# Mutating a minibinder against a Myxococcia peroxiredoxin

The target, a thioredoxin-dependent peroxiredoxin from Myxococcia: MSLGIGQIAPNASGQLPDHSTFTVHGARGRTLVLFFYPKDFTGGCTREVCSFRDAFGELSGEGGARVVGVSRDDVETHKRFIAAHGLQYELVADPAGEMAEAFQVKRLGGLIFQKRVTYVIDAAGVIRGIFHHEFAIDSHVEDVRRCLASLRPTA

The starting minibinder, 89 residues long: DILEMMKKAMKHEKEIYRQLKELGEEAEDEEEIELAEDALDILKQMIEYLEKQGLVTEEAKELRDEALRYYRKMRRLIRRFKRLLRRRQ

Predicted starting complex, target first:
Amino acid sequence: MSLGIGQIAPNASGQLPDHSTFTVHGARGRTLVLFFYPKDFTGGCTREVCSFRDAFGELSGEGGARVVGVSRDDVETHKRFIAAHGLQYELVADPAGEMAEAFQVKRLGGLIFQKRVTYVIDAAGVIRGIFHHEFAIDSHVEDVRRCLASLRPTA
Amino acid sequence: DILEMMKKAMKHEKEIYRQLKELGEEAEDEEEIELAEDALDILKQMIEYLEKQGLVTEEAKELRDEALRYYRKMRRLIRRFKRLLRRRQ
Repeated sequence: MSLGIGQIAPNASGQLPDHSTFTVHGARGRTLVLFFYPKDFTGGCTREVCSFRDAFGELSGEGGARVVGVSRDDVETHKRFIAAHGLQYELVADPAGEMAEAFQVKRLGGLIFQKRVTYVIDAAGVIRGIFHHEFAIDSHVEDVRRCLASLRPTA
Repeated sequence: DILEMMKKAMKHEKEIYRQLKELGEEAEDEEEIELAEDALDILKQMIEYLEKQGLVTEEAKELRDEALRYYRKMRRLIRRFKRLLRRRQ
């Protein structure tokens, strides 16, 4: 069954750069931007993490979102990638593909690189946006920006 | 660069098509359809991106044309697999 807007996001886990456990349900209480990407240190993925880096202040500001990237790279690889590009947000290691499976971004059971998909999950854990862009890398941030704006009440 | 990423993606989608086509009437369930539909969506995204960029180089035009050929092939394959599944139900 495909995940859809309005559904509760599945609870899945991976490891943060400090080796502590990240869980999707543990991230409730704050809007979560959860973006899945294929692999650290590749051109498209570098562009994507830098795009989120450049928008981070806007996305994570007062009342804003937690930004979390997910790939199957291990914690040590993520730490090097964060340092190389000055990322101010977290990358979760999903080496067993648990998060990728739960969020339906695996291809060929994990034999090839996972899809490039961004989820916006609100503070109650409800999926509010699902954005799949393999080549229009900057569209992920653009879509997140619009989605987050739609979640804030107007003054 | 994005074009190199697309070339790698195109290689993968062509291989997925070849494997699915070789299955033919042995396609067993909805997983083959899902795999094919994922490939179709990726090919569609490739075509849309290249056309939005204006097909400036011959390389981009050739890649778009190849992606369009495989998009059409994959769509026909998906239709065939759906008919096969209905006949088994």

The site lies mainly on target loops, around R107–K115 and H132–A136. Binder residues M5, M6 and A9 on helix 1, with I42, Q45, M46 and Y49 on helix 2, surround the target's F135. Nearby, binder L35 rests against target L108, while binder E13 and D38 form salt bridges with target R107 and K115, respectively.

All structures and binding outcomes here are computed predictions, not measurements. Each round mutates the parent, meaning the best design so far.

## Round 1: D41P

The binder with D41P is a weaker predicted hit than the parent. D41, on helix 2, hydrogen-bonds to target H132, whereas the mutant cannot be placed reliably on the target. Proline cannot make that bond and probably also distorts the helix.

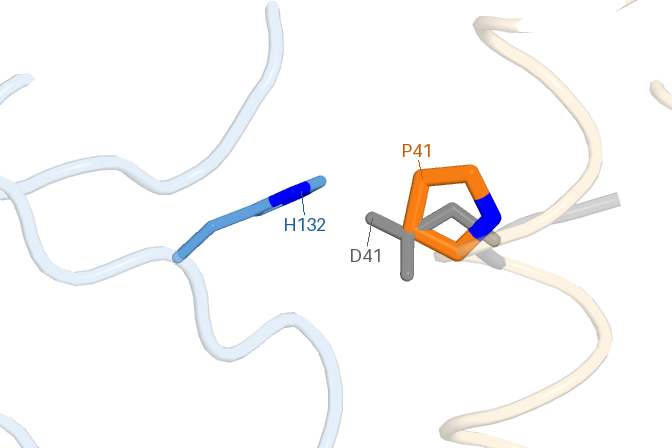
D41P near target H132, with the old side chain in gray, the new one in orange and target residues in blue. Dashes in these pictures mark polar contacts in a single prediction; the discussion ignores those that don't recur across predictions.

## Round 2: L35E

With L35E present, the binder's hold on the target is predicted to tighten. Glutamate keeps this helix 2 position against target L108, and binder I16 now meets L108 too. A carboxylate may suit the neighborhood of the target's positive R107, although no salt bridge appears at this stage. L35E is carried forward.

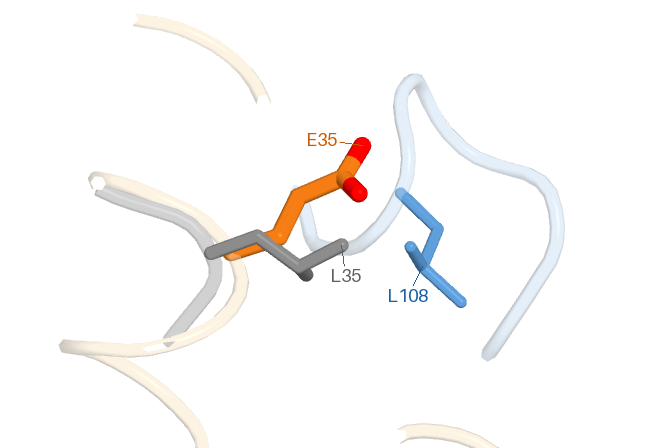
L35E beside target L108.

## Round 3: M5N/E13S

Should M5N/E13S be made, predicted recognition of the target deteriorates sharply. In the parent's helix 1, M5 touches target F135 and E13 pairs with target R107; the mutant has no dependable binding mode. Losing either the nonpolar side chain or the charge could be responsible.

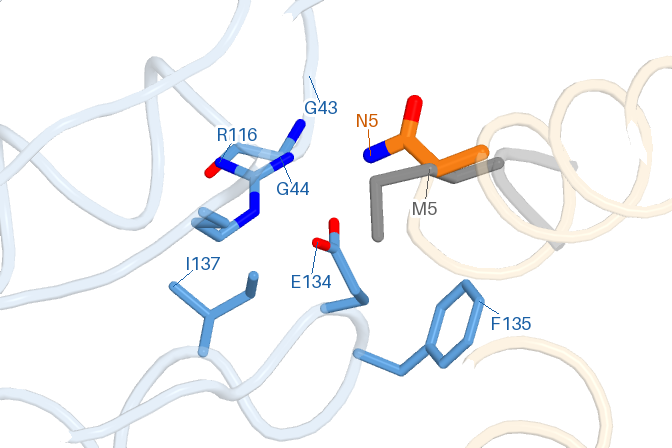
M5N with target G43, G44, R116, E134, F135 and I137.

## Round 4: L85Y

L85Y is evaluated next, and the result is modeled to bind about as tightly as the parent. Neither residue at this helix 3 position makes lasting contact with the target, which probably explains the indifference. The parent keeps L85.

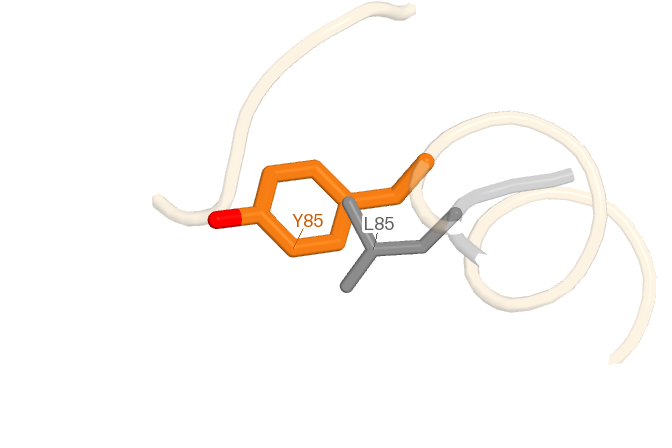
L85Y, with no target residue close enough to draw.

## Round 5: Y49I

The Y49I binder is a far weaker predicted hit than the parent. Y49, on helix 2, lies against target F135 and A136, but isoleucine reaches only F135. Binder Q45 also loses a hydrogen bond to target H132 and its packing against E134. The broad ring seems to cover surface that a shorter side chain cannot.

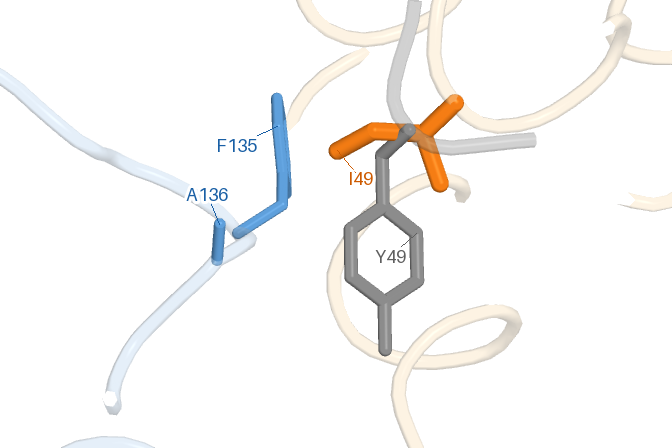
Y49I beside target F135 and A136.

## Round 6: A39W

Provided A39W is present, the binder's hold is expected to loosen greatly. A39, on helix 2, only grazes target R107, and tryptophan yields no convincing complex. There may be too little room for its large ring.

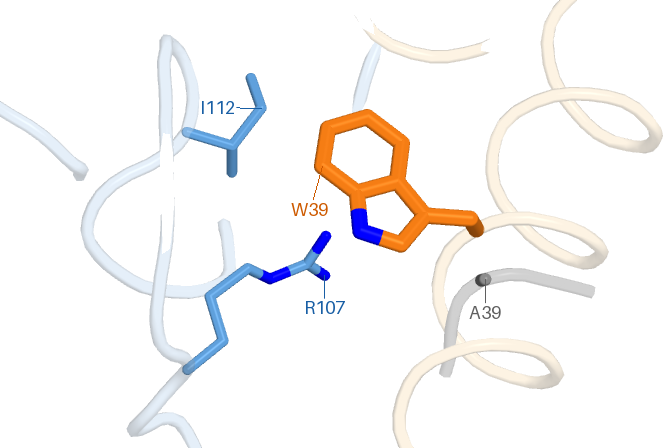
A39W near target R107 and I112.

## Round 7: A9I

If A9I is made, computed recognition deteriorates markedly. This helix 1 position touches target F135 before and after, but binder Q45 loses its packing against target E134. The extra bulk plausibly changes how the target loop sits between the helices.

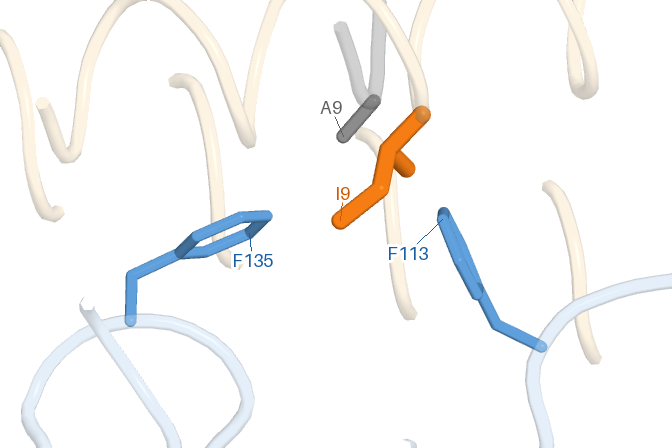
A9I with target F113 and F135.

## Round 8: Q45Y

Evaluating Q45Y gives a far looser predicted binder than the parent. From helix 2, Q45 hydrogen-bonds to the target backbone at H132 and E134 and to the H132 side chain, while leaning on E134 and F135. The mutant finds no reliable placement, probably because a rigid ring cannot reproduce the amide's bonding geometry.

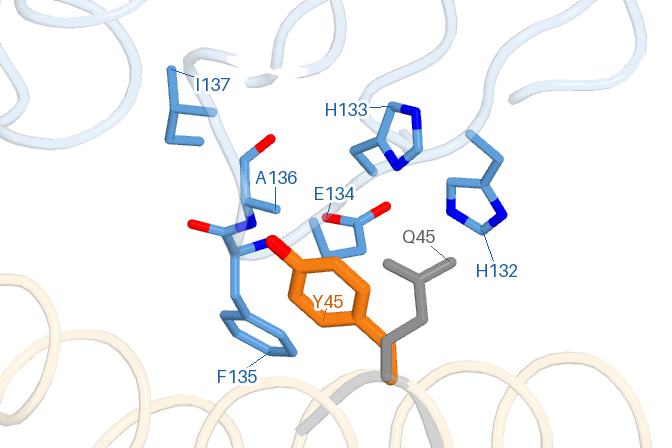
Q45Y laid onto the earlier design's pose, with target H132, H133, E134, F135, A136 and I137.

## Round 9: Y49L

With Y49L, the binder is a much weaker modeled hit than the parent. Like isoleucine, leucine keeps target F135 but gives up A136, and binder Q45 stops packing against target E134. New contacts from binder I2 to target F135, and from binder M5 to target G44 and I137, do not compensate. Hydrophobicity alone appears insufficient at position 49.

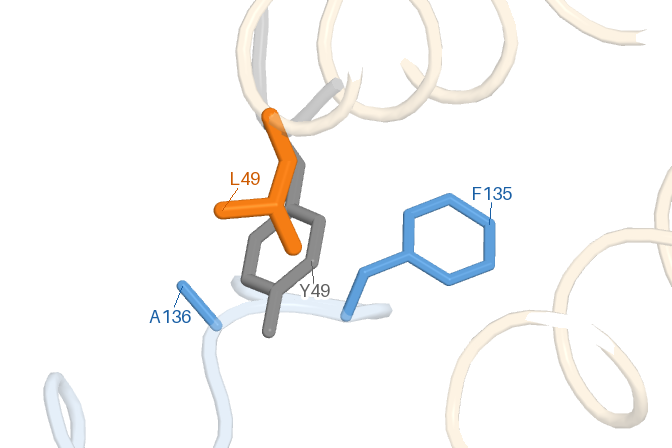
Y49L beside target F135 and A136.

## Round 10: I2T

With I2T present, the binder's predicted hold stays about the same. I2, early in helix 1, brushes target R47, F135 and I137; threonine still skims R47 and F135. Binder M5 gains contact with target I137, while binder Q45 loses its bond to the target's H132 side chain. The position looks peripheral, and I2T is not kept.

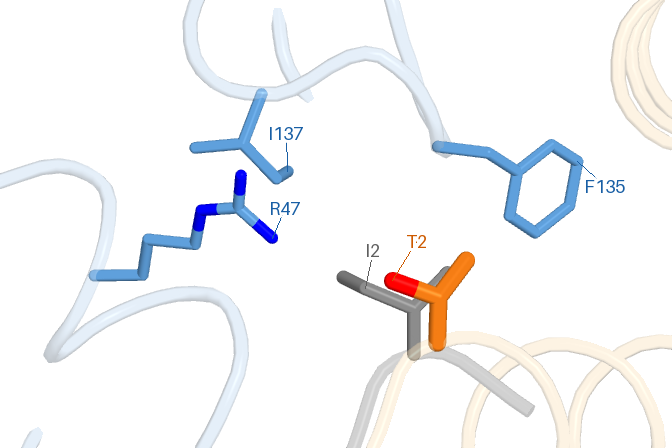
I2T near target R47, F135 and I137.

## Round 11: A39L

Should A39L be made, recognition is predicted to deteriorate. Leucine, like alanine, makes only glancing contact with target R107, so the contacts do not explain the decline.

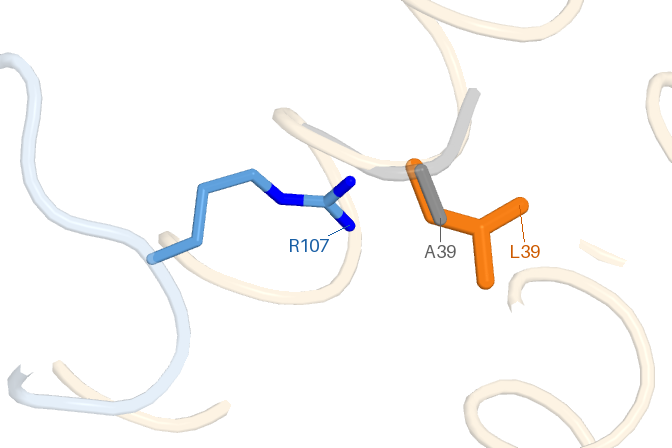
A39L near target R107.

## Round 12: I2N/I42Q

I2N/I42Q is under evaluation, and the resulting binder is computed to be far looser than the parent. Binder position 2 remains marginal. On helix 2, position 42 keeps target R107 but trades F135 for packing and a hydrogen bond with E134. Binder Q45 loses its bond to the target's H132 side chain. Removing a nonpolar neighbor of F135 is the likelier cause, though neither mutation is tested alone.

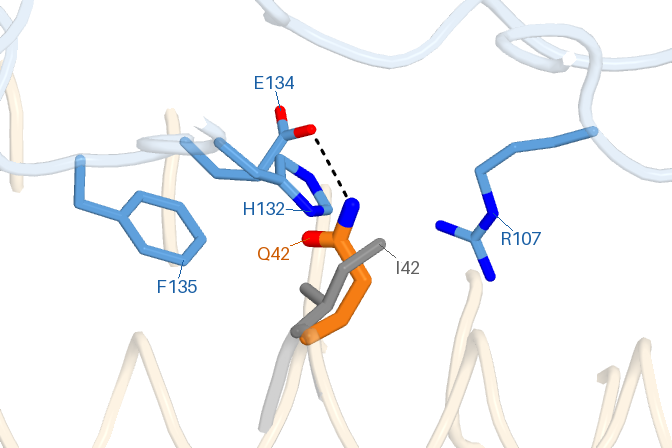
I42Q with target R107, H132, E134 and F135.

## Round 13: I16V/D41E

The binder with I16V/D41E is a stronger predicted hit than the parent. V16, on helix 1, still meets target L108, while E41 has only a faint contact with target H132 in place of a hydrogen bond. Binder K8 and H12 now reach target F113, and binder D38 settles against target R107. Binder Q45 loses its side-chain bond to target H132 and its packing against E134, but keeps its backbone bonds.

The pair may shift the binder toward the target's R107–F113 stretch. Neither mutation can be credited separately, and both are carried forward.

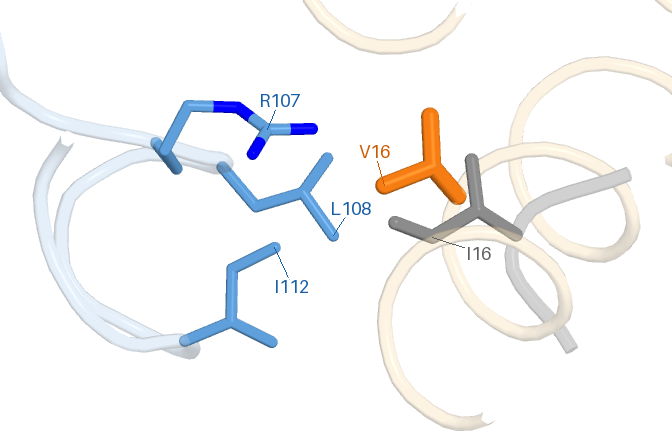
I16V with target R107, L108 and I112.

## Round 14: I42L/Q45K

Provided I42L/Q45K is present, the modeled hold loosens drastically. In the parent, I42 sits against target E134 and F135, and Q45 bonds to the adjacent target backbone. No trustworthy complex emerges for the mutant. Lysine cannot accept a hydrogen bond as glutamine does, though the altered branching at position 42 may also matter.

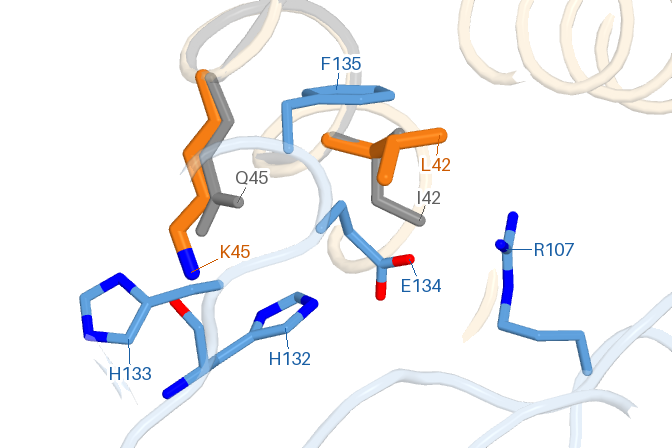
I42L/Q45K laid onto the earlier design's pose, with target R107, H132, H133, E134 and F135.

## Round 15: A39E

If A39E is made, recognition is expected to deteriorate severely. E39 gains a salt bridge to target R107, which binder I42 now touches too. However, binder K8 and H12 leave target F113, and binder E35 loses a hydrogen bond that it makes in the parent to the target's L108 backbone. The new charge pair apparently comes at the expense of the surrounding fit.

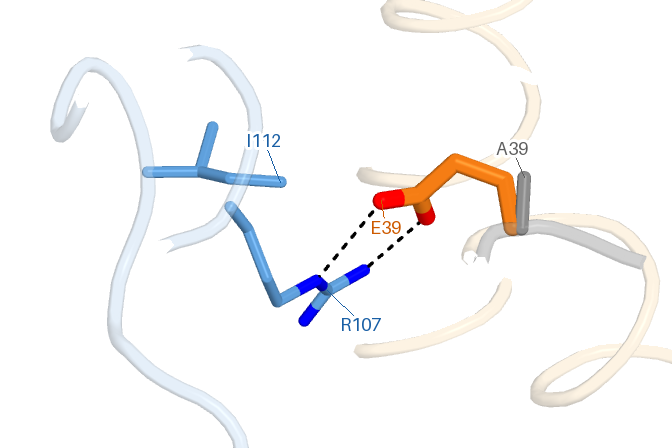
A39E near target R107 and I112.

## Round 16: E34V

Evaluating E34V gives a binder predicted to be about as tight as the parent. This helix 2 position has no persistent target contact with either side chain. Binder K8 loses target F113 at little apparent cost, and E34V is not kept.

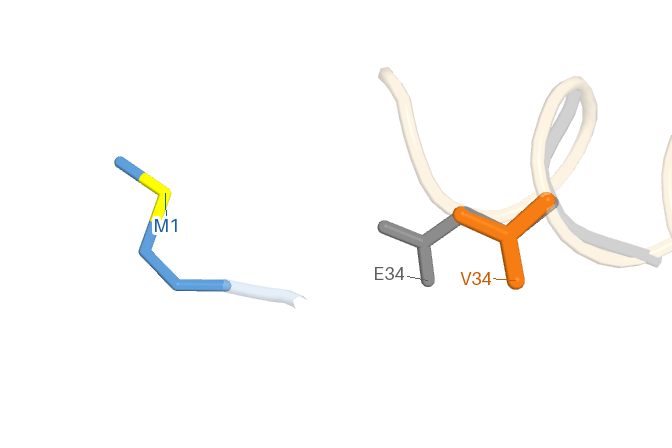
E34V with target M1.

## Round 17: Q45T

The Q45T binder is a far weaker computed hit than the parent. Its position on the target becomes uncertain. Threonine is polar, but probably too short to reach the target backbone at H132 and E134 as glutamine does.

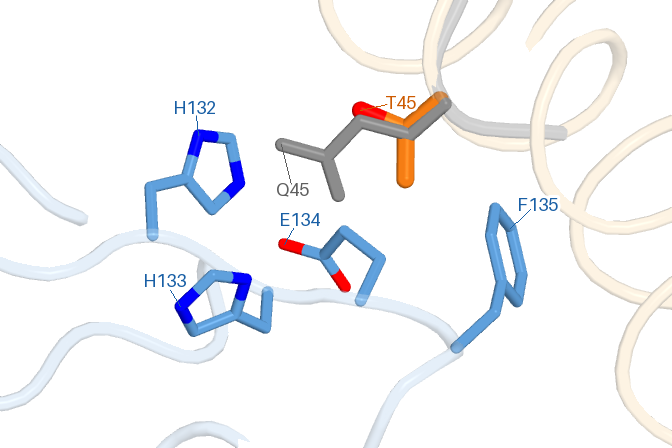
Q45T laid onto the earlier design's pose, with target H132, H133, E134 and F135.

## Round 18: M6Q

With M6Q present, the binder's hold is predicted to tighten. Glutamine, similar in length to methionine, preserves this helix 1 contact with target F135. Binder M5 gains contact with target G44, and binder E35 forms a salt bridge with target R107. The benefit may therefore be indirect, through a small adjustment in how the binder sits. M6Q is kept.

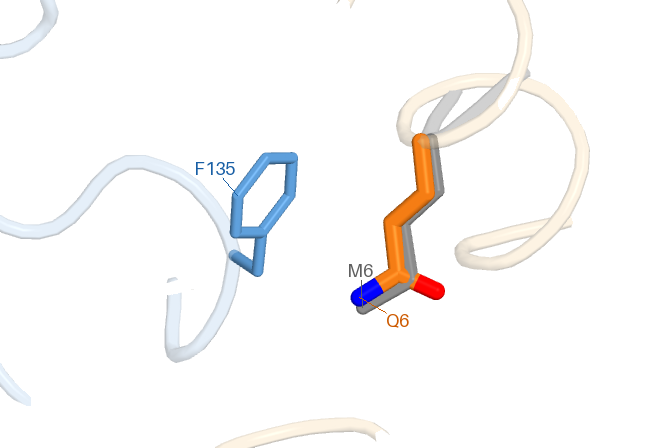
M6Q beside target F135.

## The final design: M6Q/I16V/L35E/D41E

The best design overall has a confidently modeled interface and is predicted to bind far better than the start.

Its sequence: DILEMQKKAMKHEKEVYRQLKELGEEAEDEEEIEEAEDALEILKQMIEYLEKQGLVTEEAKELRDEALRYYRKMRRLIRRFKRLLRRRQ

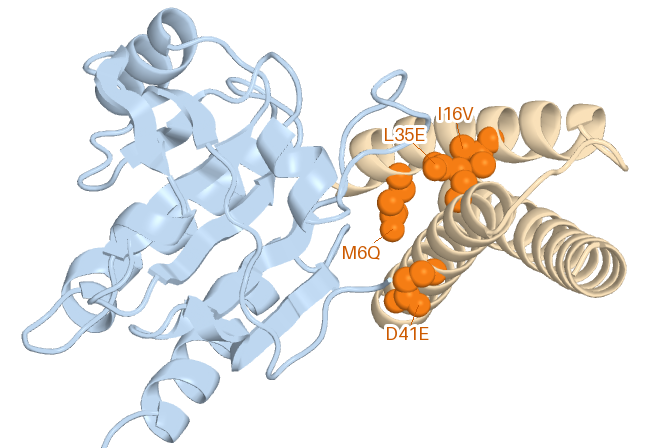
The final complex, with the target in pale blue, the binder in pale orange and the side chains of M6Q/I16V/L35E/D41E as orange spheres.

## What this target wants from a binder

The predictions favor a close fit around target F135: a small A9, nonpolar I42 and M46, and an aromatic Y49 that also reaches target A136. Glutamine suits binder position 6. At position 45 they favor glutamine's long amide, bonded to the target backbone at H132 and E134.

Along the target's R107–K115 stretch, the favored design places acidic E13 and E35 against target R107, and D38 against target K115. Binder V16 and E35 cover target L108, while binder H12 meets target I112 and F113. E41 is favored together with V16.

The predictions argue against enlarging binder A9 or A39, even to gain a salt bridge, and against replacing Q45, shortening Y49 to an aliphatic residue or putting proline at position 41. Paired mutations also suggest caution at M5, E13 and I42. The single substitutions tried at binder positions 2, 34 and 85 leave predicted binding about the same.